The target is a bacterial regulatory protein with this sequence: MMISIGYRNYLLAERIVAIVSPETRPTRNLIAGAKERGMLVDATMGKKTKSVIVTNSNHVVLSANSADTIVHRIEMSGEKIRVDEEN

The starting design is a 78-residue minibinder: SEEEISEEELDSLSSDMDKEDKKEVVKSIRELYKAGEPGSKKVRYTDKNGKLKELEIGMLFTDEGKFIFINFSEKDLN

In silico complex, binder last:
């Protein structure tokens, strides 16, 4: 199940471990570490980073969409899945 | 099982692409997905204003070859 994270960047929702604010020191350290490893994905298209996504593949993904926007997209998809499972 | 890229993601592409350019994009996605390793492909097209553009399609996979991420990025060519 693909989730848009802005500017035609699509991430498999099952890979998302965490979505965090870009404006904390722990998050900035996380970004720097991923960049050093070659595991940083910049999906902002040069716009301001509004959220930072950690994947279960040890990638760190920068998005110009807010964490709330991305979480909402996940919830709408999850509601679809939960409805099918209940039936 | 393999994750399939929906037609909805393809429909998010620029409406300026003609049918043949969209077919080349689909072919590139299928080739990247089949390879199962990080990579990219470039597709050039002319928009409705006659401007030459380049669409770059990128994919990432886990070390086990499982799909993670696709992106589409465009730039203008002169």
């Amino acid at each position: 199940m693909m989730i848009s994270i802005g500017y035609r960047n699509y991430l498999l929702a099952e890979r998302i471990v965490a979505i965090v604010s870009p404006e904390t020191r722990p998050t900035r350290n996380l970004i720097a570490g991923a960049k050093e490893r070659g595991m940083l994905v910049d999906a902002t298209m040069g716009k301001k980073t509004k959220s930072v996504i950690v994947t279960n593949s040890n990638h760190v993904v920068l998005s110009a969409n807010s964490a709330d926007t991305i979480v909402h997209r996940i919830e709408m998809s999850g509601e679809k899945i939960r409805v099918d499972e209940e039936n | 099982s393999e994750e399939e890229i929906s037609e909805e993601e393809l429909d998010s592409l620029s409406s300026d692409m003609d049918k043949e350019d969209k077919k080349e994009v689909v072919k590139s996605i299928r080739e990247l997905y089949k390879a199962g390793e990080p990579g990219s492909k470039k597709v050039r097209y002319t928009d409705k204003n006659g401007k030459l553009k380049e669409l770059e399609i990128g994919m990432l996979f886990t070390d086990e070859g499982k799909f993670i991420f696709i992106n589409f990025s465009e730039k203008d060519l002169n």

All structures here are computed, and every verdict on binding is a prediction drawn from them, not a measurement.

The binder's third strand pairs with the target's backbone: binder Ile68, Ile70 and Phe72 hydrogen-bond to target Leu12, Tyr10 and Arg8, respectively. Binder Phe69 lies against target Asn9, Tyr10, Leu11 and Val41, and binder Glu74 forms a salt bridge with target Arg8. From the first helix, binder Ser12 reaches target Arg8 and Tyr10. Each round makes substitutions in the parent, the best design so far, and is compared with it.

Problem 1. What does F67L/S73R, in the third strand and the loop before it, do to the starting design?

Solution. Predicted affinity rises sharply, and this becomes the parent. Leu67 keeps the backbone hydrogen bond to target Arg15 but gives up the phenylalanine's contact with target Met2, which binder Ile70 now touches. Arg73 rests on target Met45, as serine did. Binder Leu13 gains target Tyr10 and binder Phe69 gains target Ala43, while binder Ser12 loses its bond to target Arg8. Better packing nearby may explain the gain, but neither substitution can be credited alone.

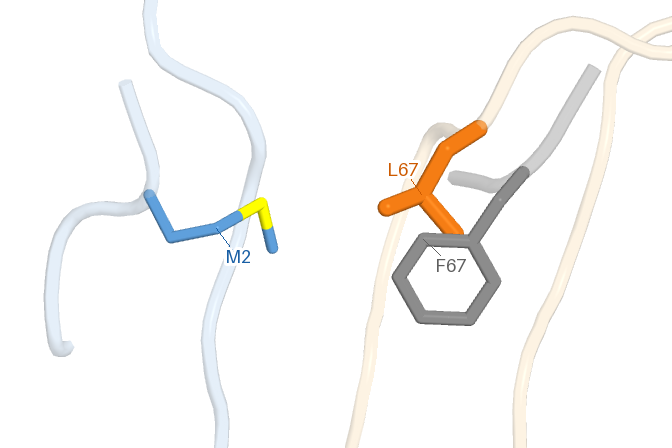
F67L beside target Met2, with the old side chain gray, the new one orange and target residues blue. In every panel, a dashed line is a polar contact in that particular model; the text follows the consensus of the predictions, so the two can differ.

Problem 2. How does E4A/L13I/N71Q/R73I compare with the new parent?

Solution. Predicted affinity holds about level, and the parent stays. Gln71 hydrogen-bonds to target Asn9, where asparagine only packed, and binder Ile5 picks up target Tyr10. However, Ile13 loses the leucine's contact with target Arg8, and Ile73 only grazes target Met45. Position 4 remains marginal. Small gains and losses may cancel.

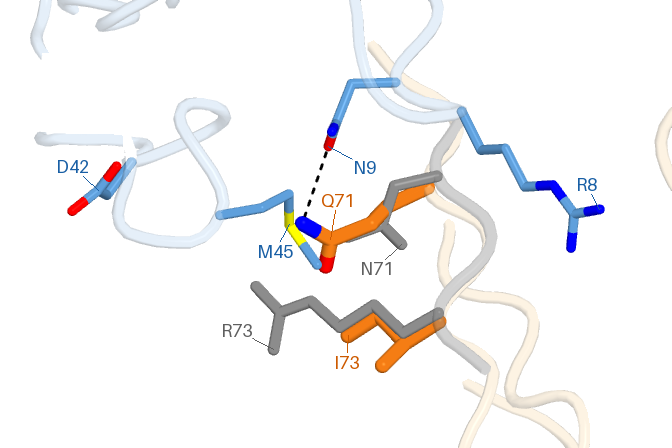
N71Q and R73I with target Arg8, Asn9, Asp42 and Met45.

Problem 3. What follows from L67S/I68M/N71Q, around the start of the third strand?

Solution. The variant ranks far worse and cannot be placed reliably on the target. In the parent, Ile68 pairs with target Leu12 and touches target Ser57. Since N71Q was tolerated in round 2, suspicion falls more on the small polar serine and the flexible methionine.

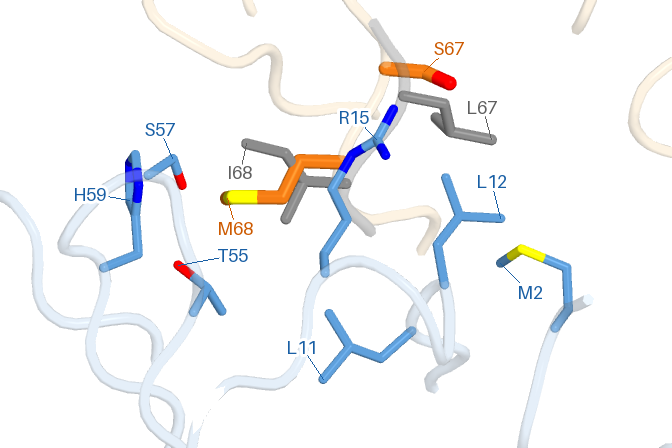
I68M and L67S with target Met2, Leu11, Leu12, Arg15, Thr55, Ser57 and His59.

Problem 4. How does the third strand respond to I68A/F69H/F72L?

Solution. The predicted loss is large, with no dependable pose. The parent's Phe69 covers target Asn9, Leu11, Val41 and Ala43, and its Phe72 lies against target Arg8 and Tyr10. All three replacements are smaller and histidine is more polar, so the strand probably has too little nonpolar surface to bury.

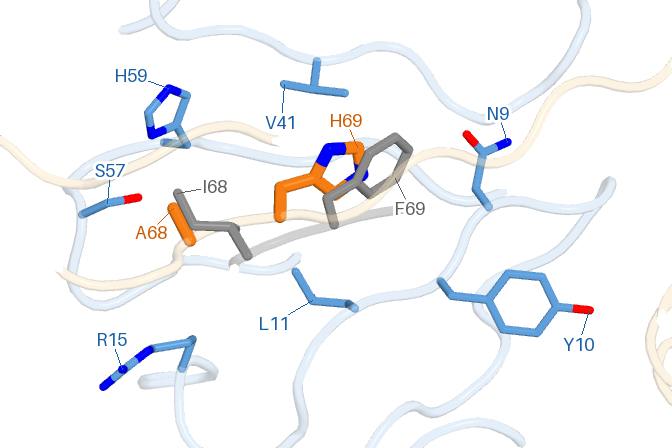
F69H and I68A with target Asn9, Tyr10, Leu11, Arg15, Val41, Ser57 and His59.

Problem 5. What about E4R/L13F/I68W/F69L, spanning the N-terminal loop, first helix and third strand?

Solution. Predicted affinity falls steeply, and the binder's placement is uncertain. Tryptophan may crowd the space near target Ser57, while leucine offers target Val41 less than a ring does. The charge reversal at 4 and the added bulk at 13 could also contribute.

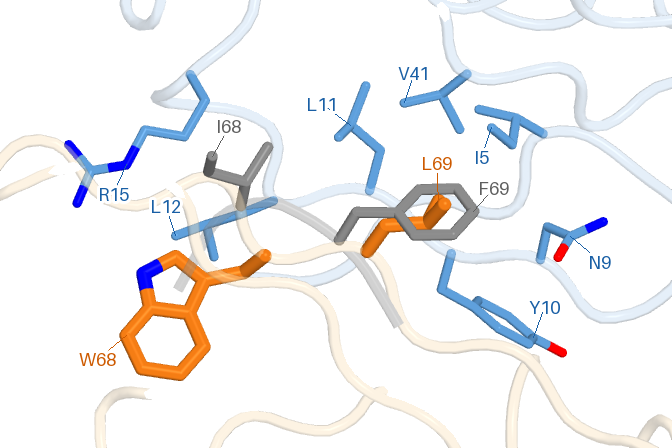
I68W and F69L with target Ile5, Asn9, Tyr10, Leu11, Leu12, Arg15 and Val41.

Problem 6. Where does S6T/L55F/L60V/F72R rank?

Solution. It ranks far worse, without a trustworthy pose. In the parent, Ser6 makes no lasting contact, and second-strand Leu55 and Leu60 only brush the target. F72R is the natural suspect, since it puts a positive charge where a ring lay against the positive target Arg8. The leucines might also support the binder's own fold.

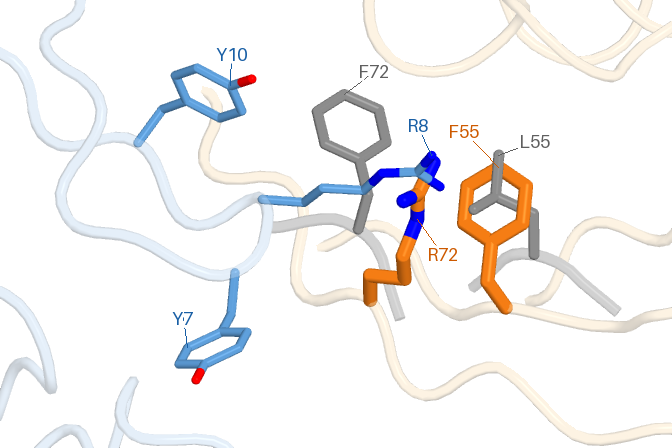
F72R and L55F, laid onto the parent's pose, with target Tyr7, Arg8 and Tyr10.

Problem 7. What is the effect of E2D/L60Q/I68L/F69W?

Solution. Predicted affinity decreases greatly. Leu68 keeps the backbone pairing and trades target Ser57 for Leu11, Arg15 and His59, while binder Thr62 takes up Ser57. Trp69 keeps target Asn9 and Val41 and adds Tyr10, but loses Leu11 and Ala43. Gln60 gives up the leucine's light contacts, and position 2 stays uninvolved. A poorly fitting tryptophan or a polar residue at 60 may outweigh whatever Leu68 offers.

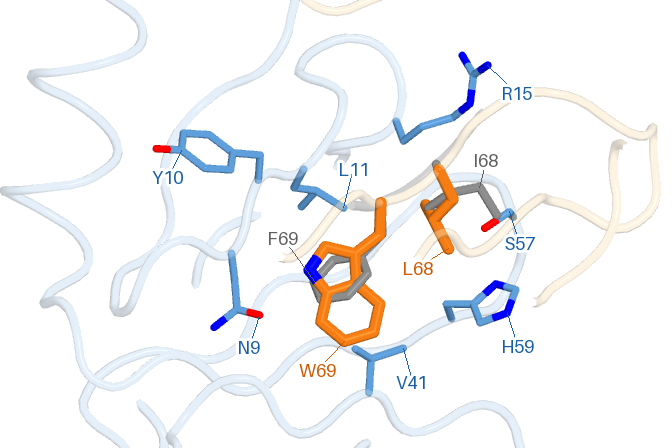
I68L and F69W with target Asn9, Tyr10, Leu11, Arg15, Val41, Ser57 and His59.

Problem 8. How does I68P/F72L fare at these two backbone-paired positions?

Solution. A large predicted loss results, and no convincing complex forms in the model. Proline lacks an amide hydrogen and fits strands poorly, so it plausibly disrupts pairing with target Leu12. Leucine also removes the ring beside target Arg8 and Tyr10.

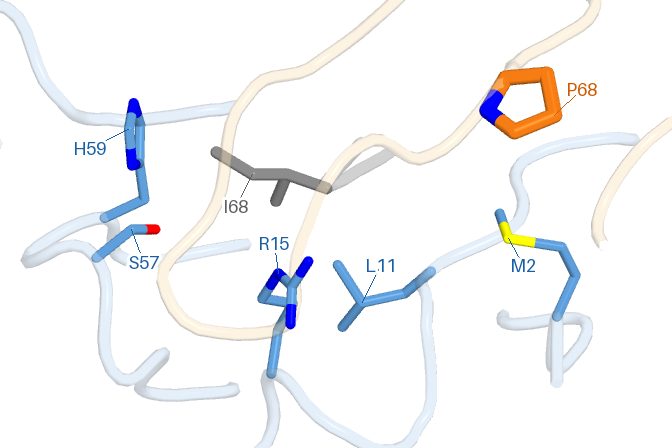
I68P, laid onto the parent's pose, with target Met2, Leu11, Arg15, Ser57 and His59.

Problem 9. What happens with K66L/F69W, one in the loop and one in the strand?

Solution. The design ranks far worse, its pose unresolved. Lys66 had only skimmed target Arg15. Because F69W also appears in round 7, the larger ring is the likelier culprit, although it is never tested alone.

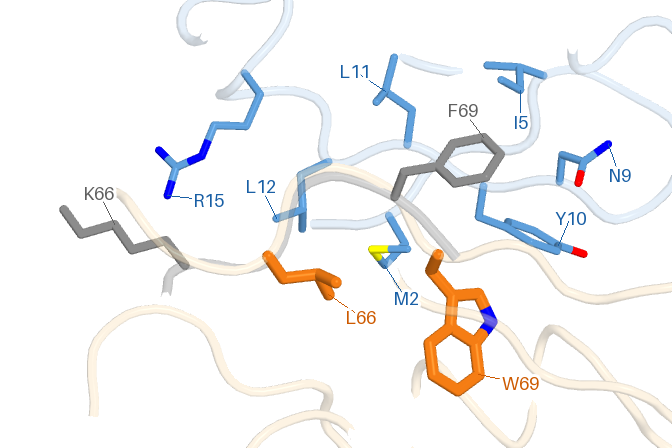
F69W and K66L with target Met2, Ile5, Asn9, Tyr10, Leu11, Leu12 and Arg15.

Problem 10. What comes of the neighboring substitutions I68L/F69K?

Solution. Predicted affinity falls a long way, and the model settles on no reliable placement. Leu68 could pair with the target in round 7, which points toward Lys69. Its charge would be costly to bury against target Leu11 and Val41.

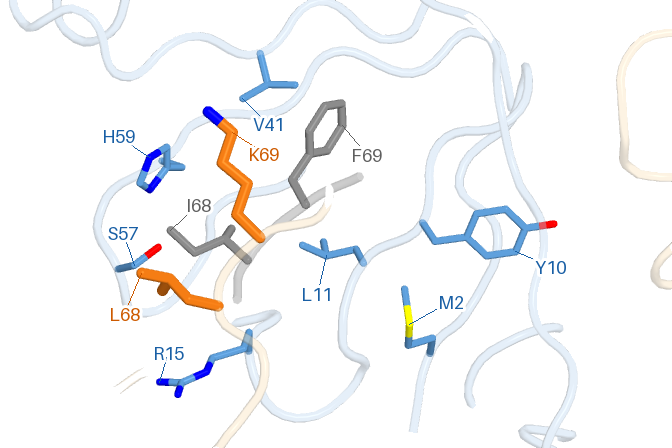
F69K and I68L with target Met2, Tyr10, Leu11, Arg15, Val41, Ser57 and His59.

Problem 11. How does L67A/I68T/F69L, three smaller side chains in a row, compare?

Solution. It ranks worse, and the pose shifts. Ala67 keeps the backbone bond to target Arg15. Thr68 stays paired, hydrogen-bonds to target Ser57 and touches target Arg15 and Thr55, while binder Thr62 also meets Ser57. Leu69, however, retains only target Leu11, and binder Arg73 leaves target Met45. The new polar bond apparently cannot repay the lost packing.

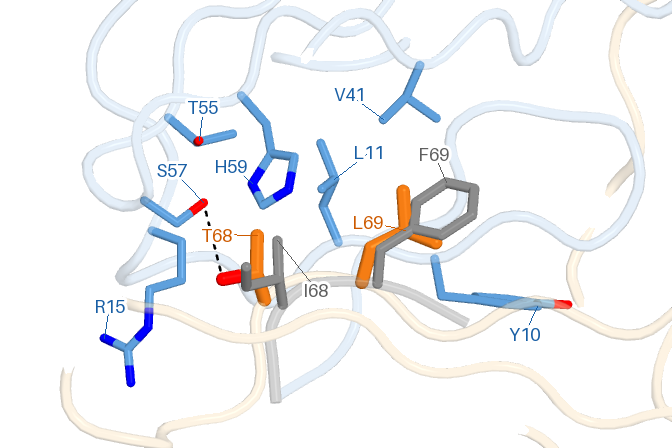
I68T and F69L with target Tyr10, Leu11, Arg15, Val41, Thr55, Ser57 and His59.

Problem 12. What does E9I/L13Q/I70M do in the first helix and third strand?

Solution. It brings a large predicted gain and becomes the parent. Glu9 made no stable contact, whereas Ile9 lies against target Met2 and Tyr10. Gln13 hydrogen-bonds to target Arg8 and Tyr10, where leucine only packed. Met70 keeps its backbone pairing and its contact with target Met2, but no longer packs against Tyr10. Binder Glu4 gains a backbone bond with target Met2, and binder Arg73 bonds to target Asn9. The helix seems to suit both the ring and the hydroxyl of the tyrosine, though the three substitutions share the credit.

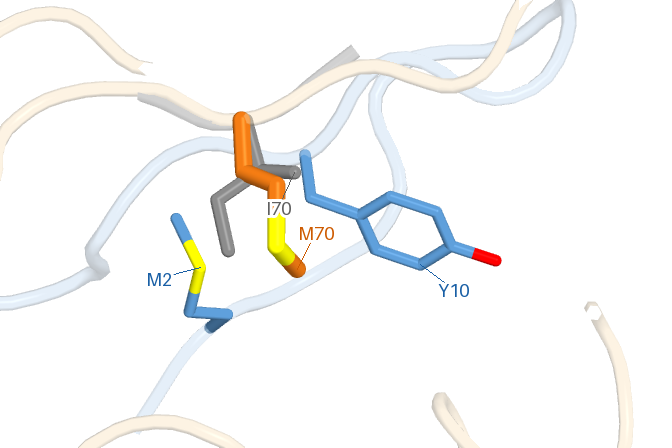
I70M with target Met2 and Tyr10.

Problem 13. From this parent, what is the result of E4F/T46I/T62D/I68L?

Solution. Predicted affinity increases, and these substitutions are carried forward. Thr62 had hardly reached the target, but Asp62 forms a salt bridge with target Arg15 and touches Ser57. Leu68 stays paired and leaves target Ser57 to spread over Leu11, Arg15, Thr55 and His59. Phe4 keeps the backbone bond to target Met2 but loses target Leu12, which binder Leu67 picks up. Position 46 stays off the interface, and binder Ile5 and Gln13 lose some packing. The salt bridge and Leu68 are plausible contributors, suggesting that the losses in rounds 7 and 10 came from the companions of I68L.

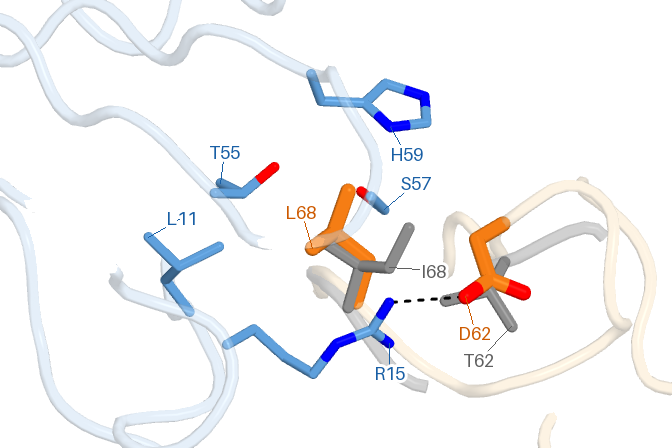
I68L and T62D with target Leu11, Arg15, Thr55, Ser57 and His59.

Problem 14. How does L60S/M70W, in the second and third strands, turn out?

Solution. The variant ranks far worse and has no credible pose. Tryptophan may be too bulky where Met70 meets target Met2. Serine removes a leucine that only grazed target Val41 and His59 but may brace the binder itself.

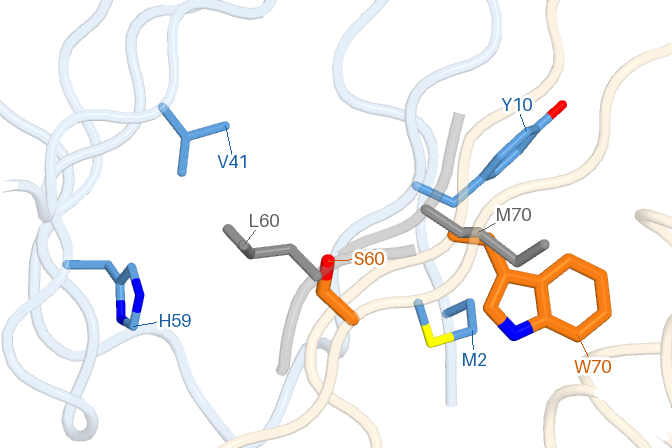
M70W and L60S with target Met2, Tyr10, Val41 and His59.

Problem 15. What does F4E/I9D/N71Q do to the parent?

Solution. Predicted affinity decreases sharply. Asp9 loses target Tyr10 and scarcely reaches target Met2, while Glu4 and binder Leu67 both lose Met2. Gln71's bond to target Asn9 and binder Phe69's renewed contact with target Ala43 do not compensate. Glu4 was compatible with the gain in round 12, so the charge at 9, beside nonpolar target surface, is the stronger suspect.

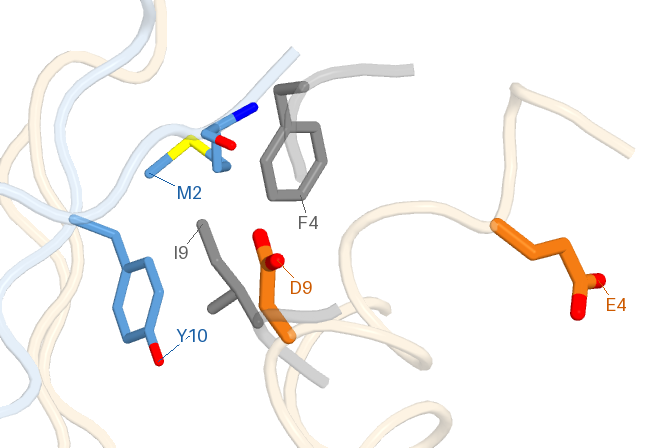
F4E and I9D, with the old binder laid onto the new pose, beside target Met2 and Tyr10.

Problem 16. Where does L60V/L67E stand?

Solution. It shows a large predicted loss, with the binder's position left in doubt. Glutamate might look suited to target Arg15, but position 67 bonds to that residue through the backbone. The leucine side chain lay against target Met2 and Leu12, probably a poor setting for a charge. Shortening Leu60 may add to the cost.

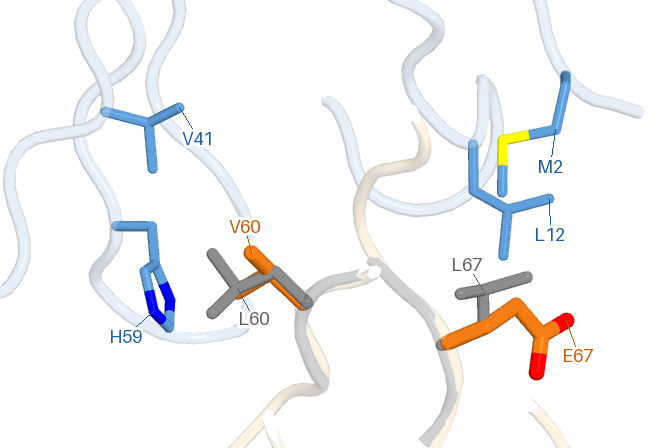
L67E and L60V with target Met2, Leu12, Val41 and His59.

Problem 17. What is the outcome of F72L/E74D, at the far end of the third strand?

Solution. Predicted affinity falls markedly. Leu72 keeps the pairing and still touches target Arg8 and Tyr10, and Asp74 keeps the salt bridge, so local contacts do not explain the drop. Elsewhere, binder Phe69 gains target Ala43, but binder Phe4 and Gln13 lose their bonds to target Met2 and Tyr10. The smaller side chains may subtly change how the binder sits.

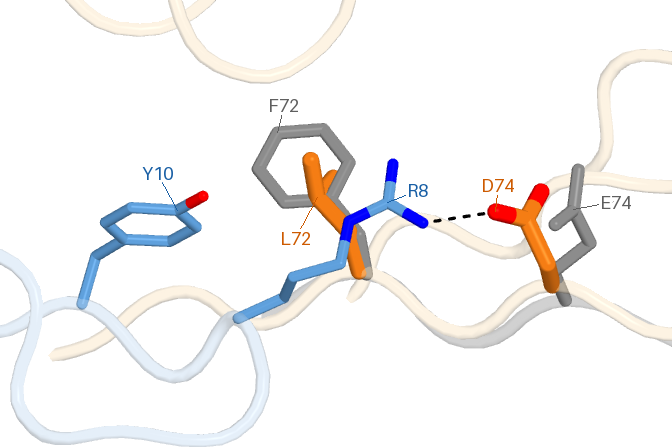
F72L and E74D with target Arg8 and Tyr10.

Problem 18. How does E3D/L55E/L60V/M70A compare with the parent?

Solution. It ranks far worse. Glu55 adds a salt bridge to target Arg8, binder Ser12 bonds to target Arg8 and Tyr10, and binder Phe69 reaches target Ala43. Yet Ala70, though still paired, loses target Met2, as do binder Phe4 and Leu67. Binder Gln13 loses its bond to target Tyr10, and the faint contacts at 3 and 60 dwindle. Uncovering target Met2 probably costs more than the new polar contacts return.

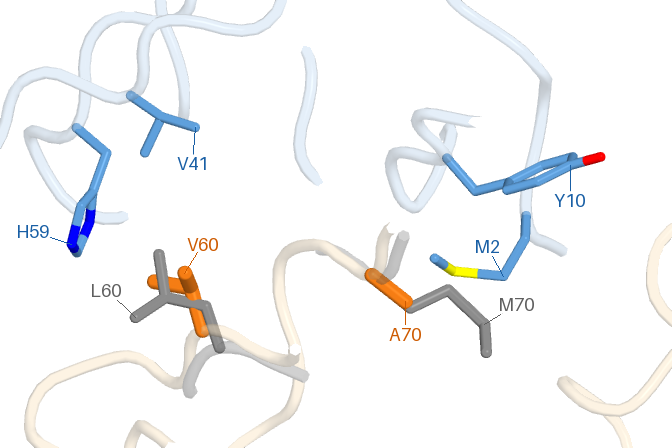
M70A and L60V with target Met2, Tyr10, Val41 and His59.

The best design comes from round 13 and combines the substitutions of rounds 1, 12 and 13. It ranks far better than the start, and its interface is predicted with confidence: SEEFISEEILDSQSSDMDKEDKKEVVKSIRELYKAGEPGSKKVRYIDKNGKLKELEIGMLFDDEGKLLFMNFREKDLN

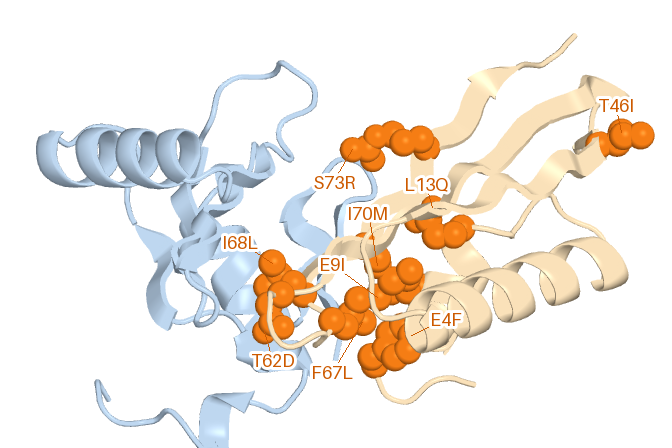
The whole final complex, with the target pale blue, the binder pale orange and side chains that differ from the start as orange spheres.

Against this target, the predictions favor a strand whose positions 68, 70 and 72 pair with target Leu12, Tyr10 and Arg8. They favor phenylalanine at 69, against target Asn9 and Val41, and at 72, against target Arg8 and Tyr10. Every variant replacing either ring ranks worse, although each also carries other substitutions. Medium-sized nonpolar side chains fit around them: binder Leu68 by target Leu11 and His59, and binder Ile9, Leu67 and Met70 around target Met2. Leu60 also seems worth keeping despite its slight contact.

The favored polar groups lie around this core: binder Asp62 and Glu74 opposite target Arg15 and Arg8, binder Gln13 bonding to target Arg8 and Tyr10, and binder Arg73 to target Asn9. The predictions argue against charges at 9, 67, 69 or 72, proline in the paired strand, tryptophan or much smaller residues at 68 to 70, and giving up nonpolar packing for an extra hydrogen bond or salt bridge.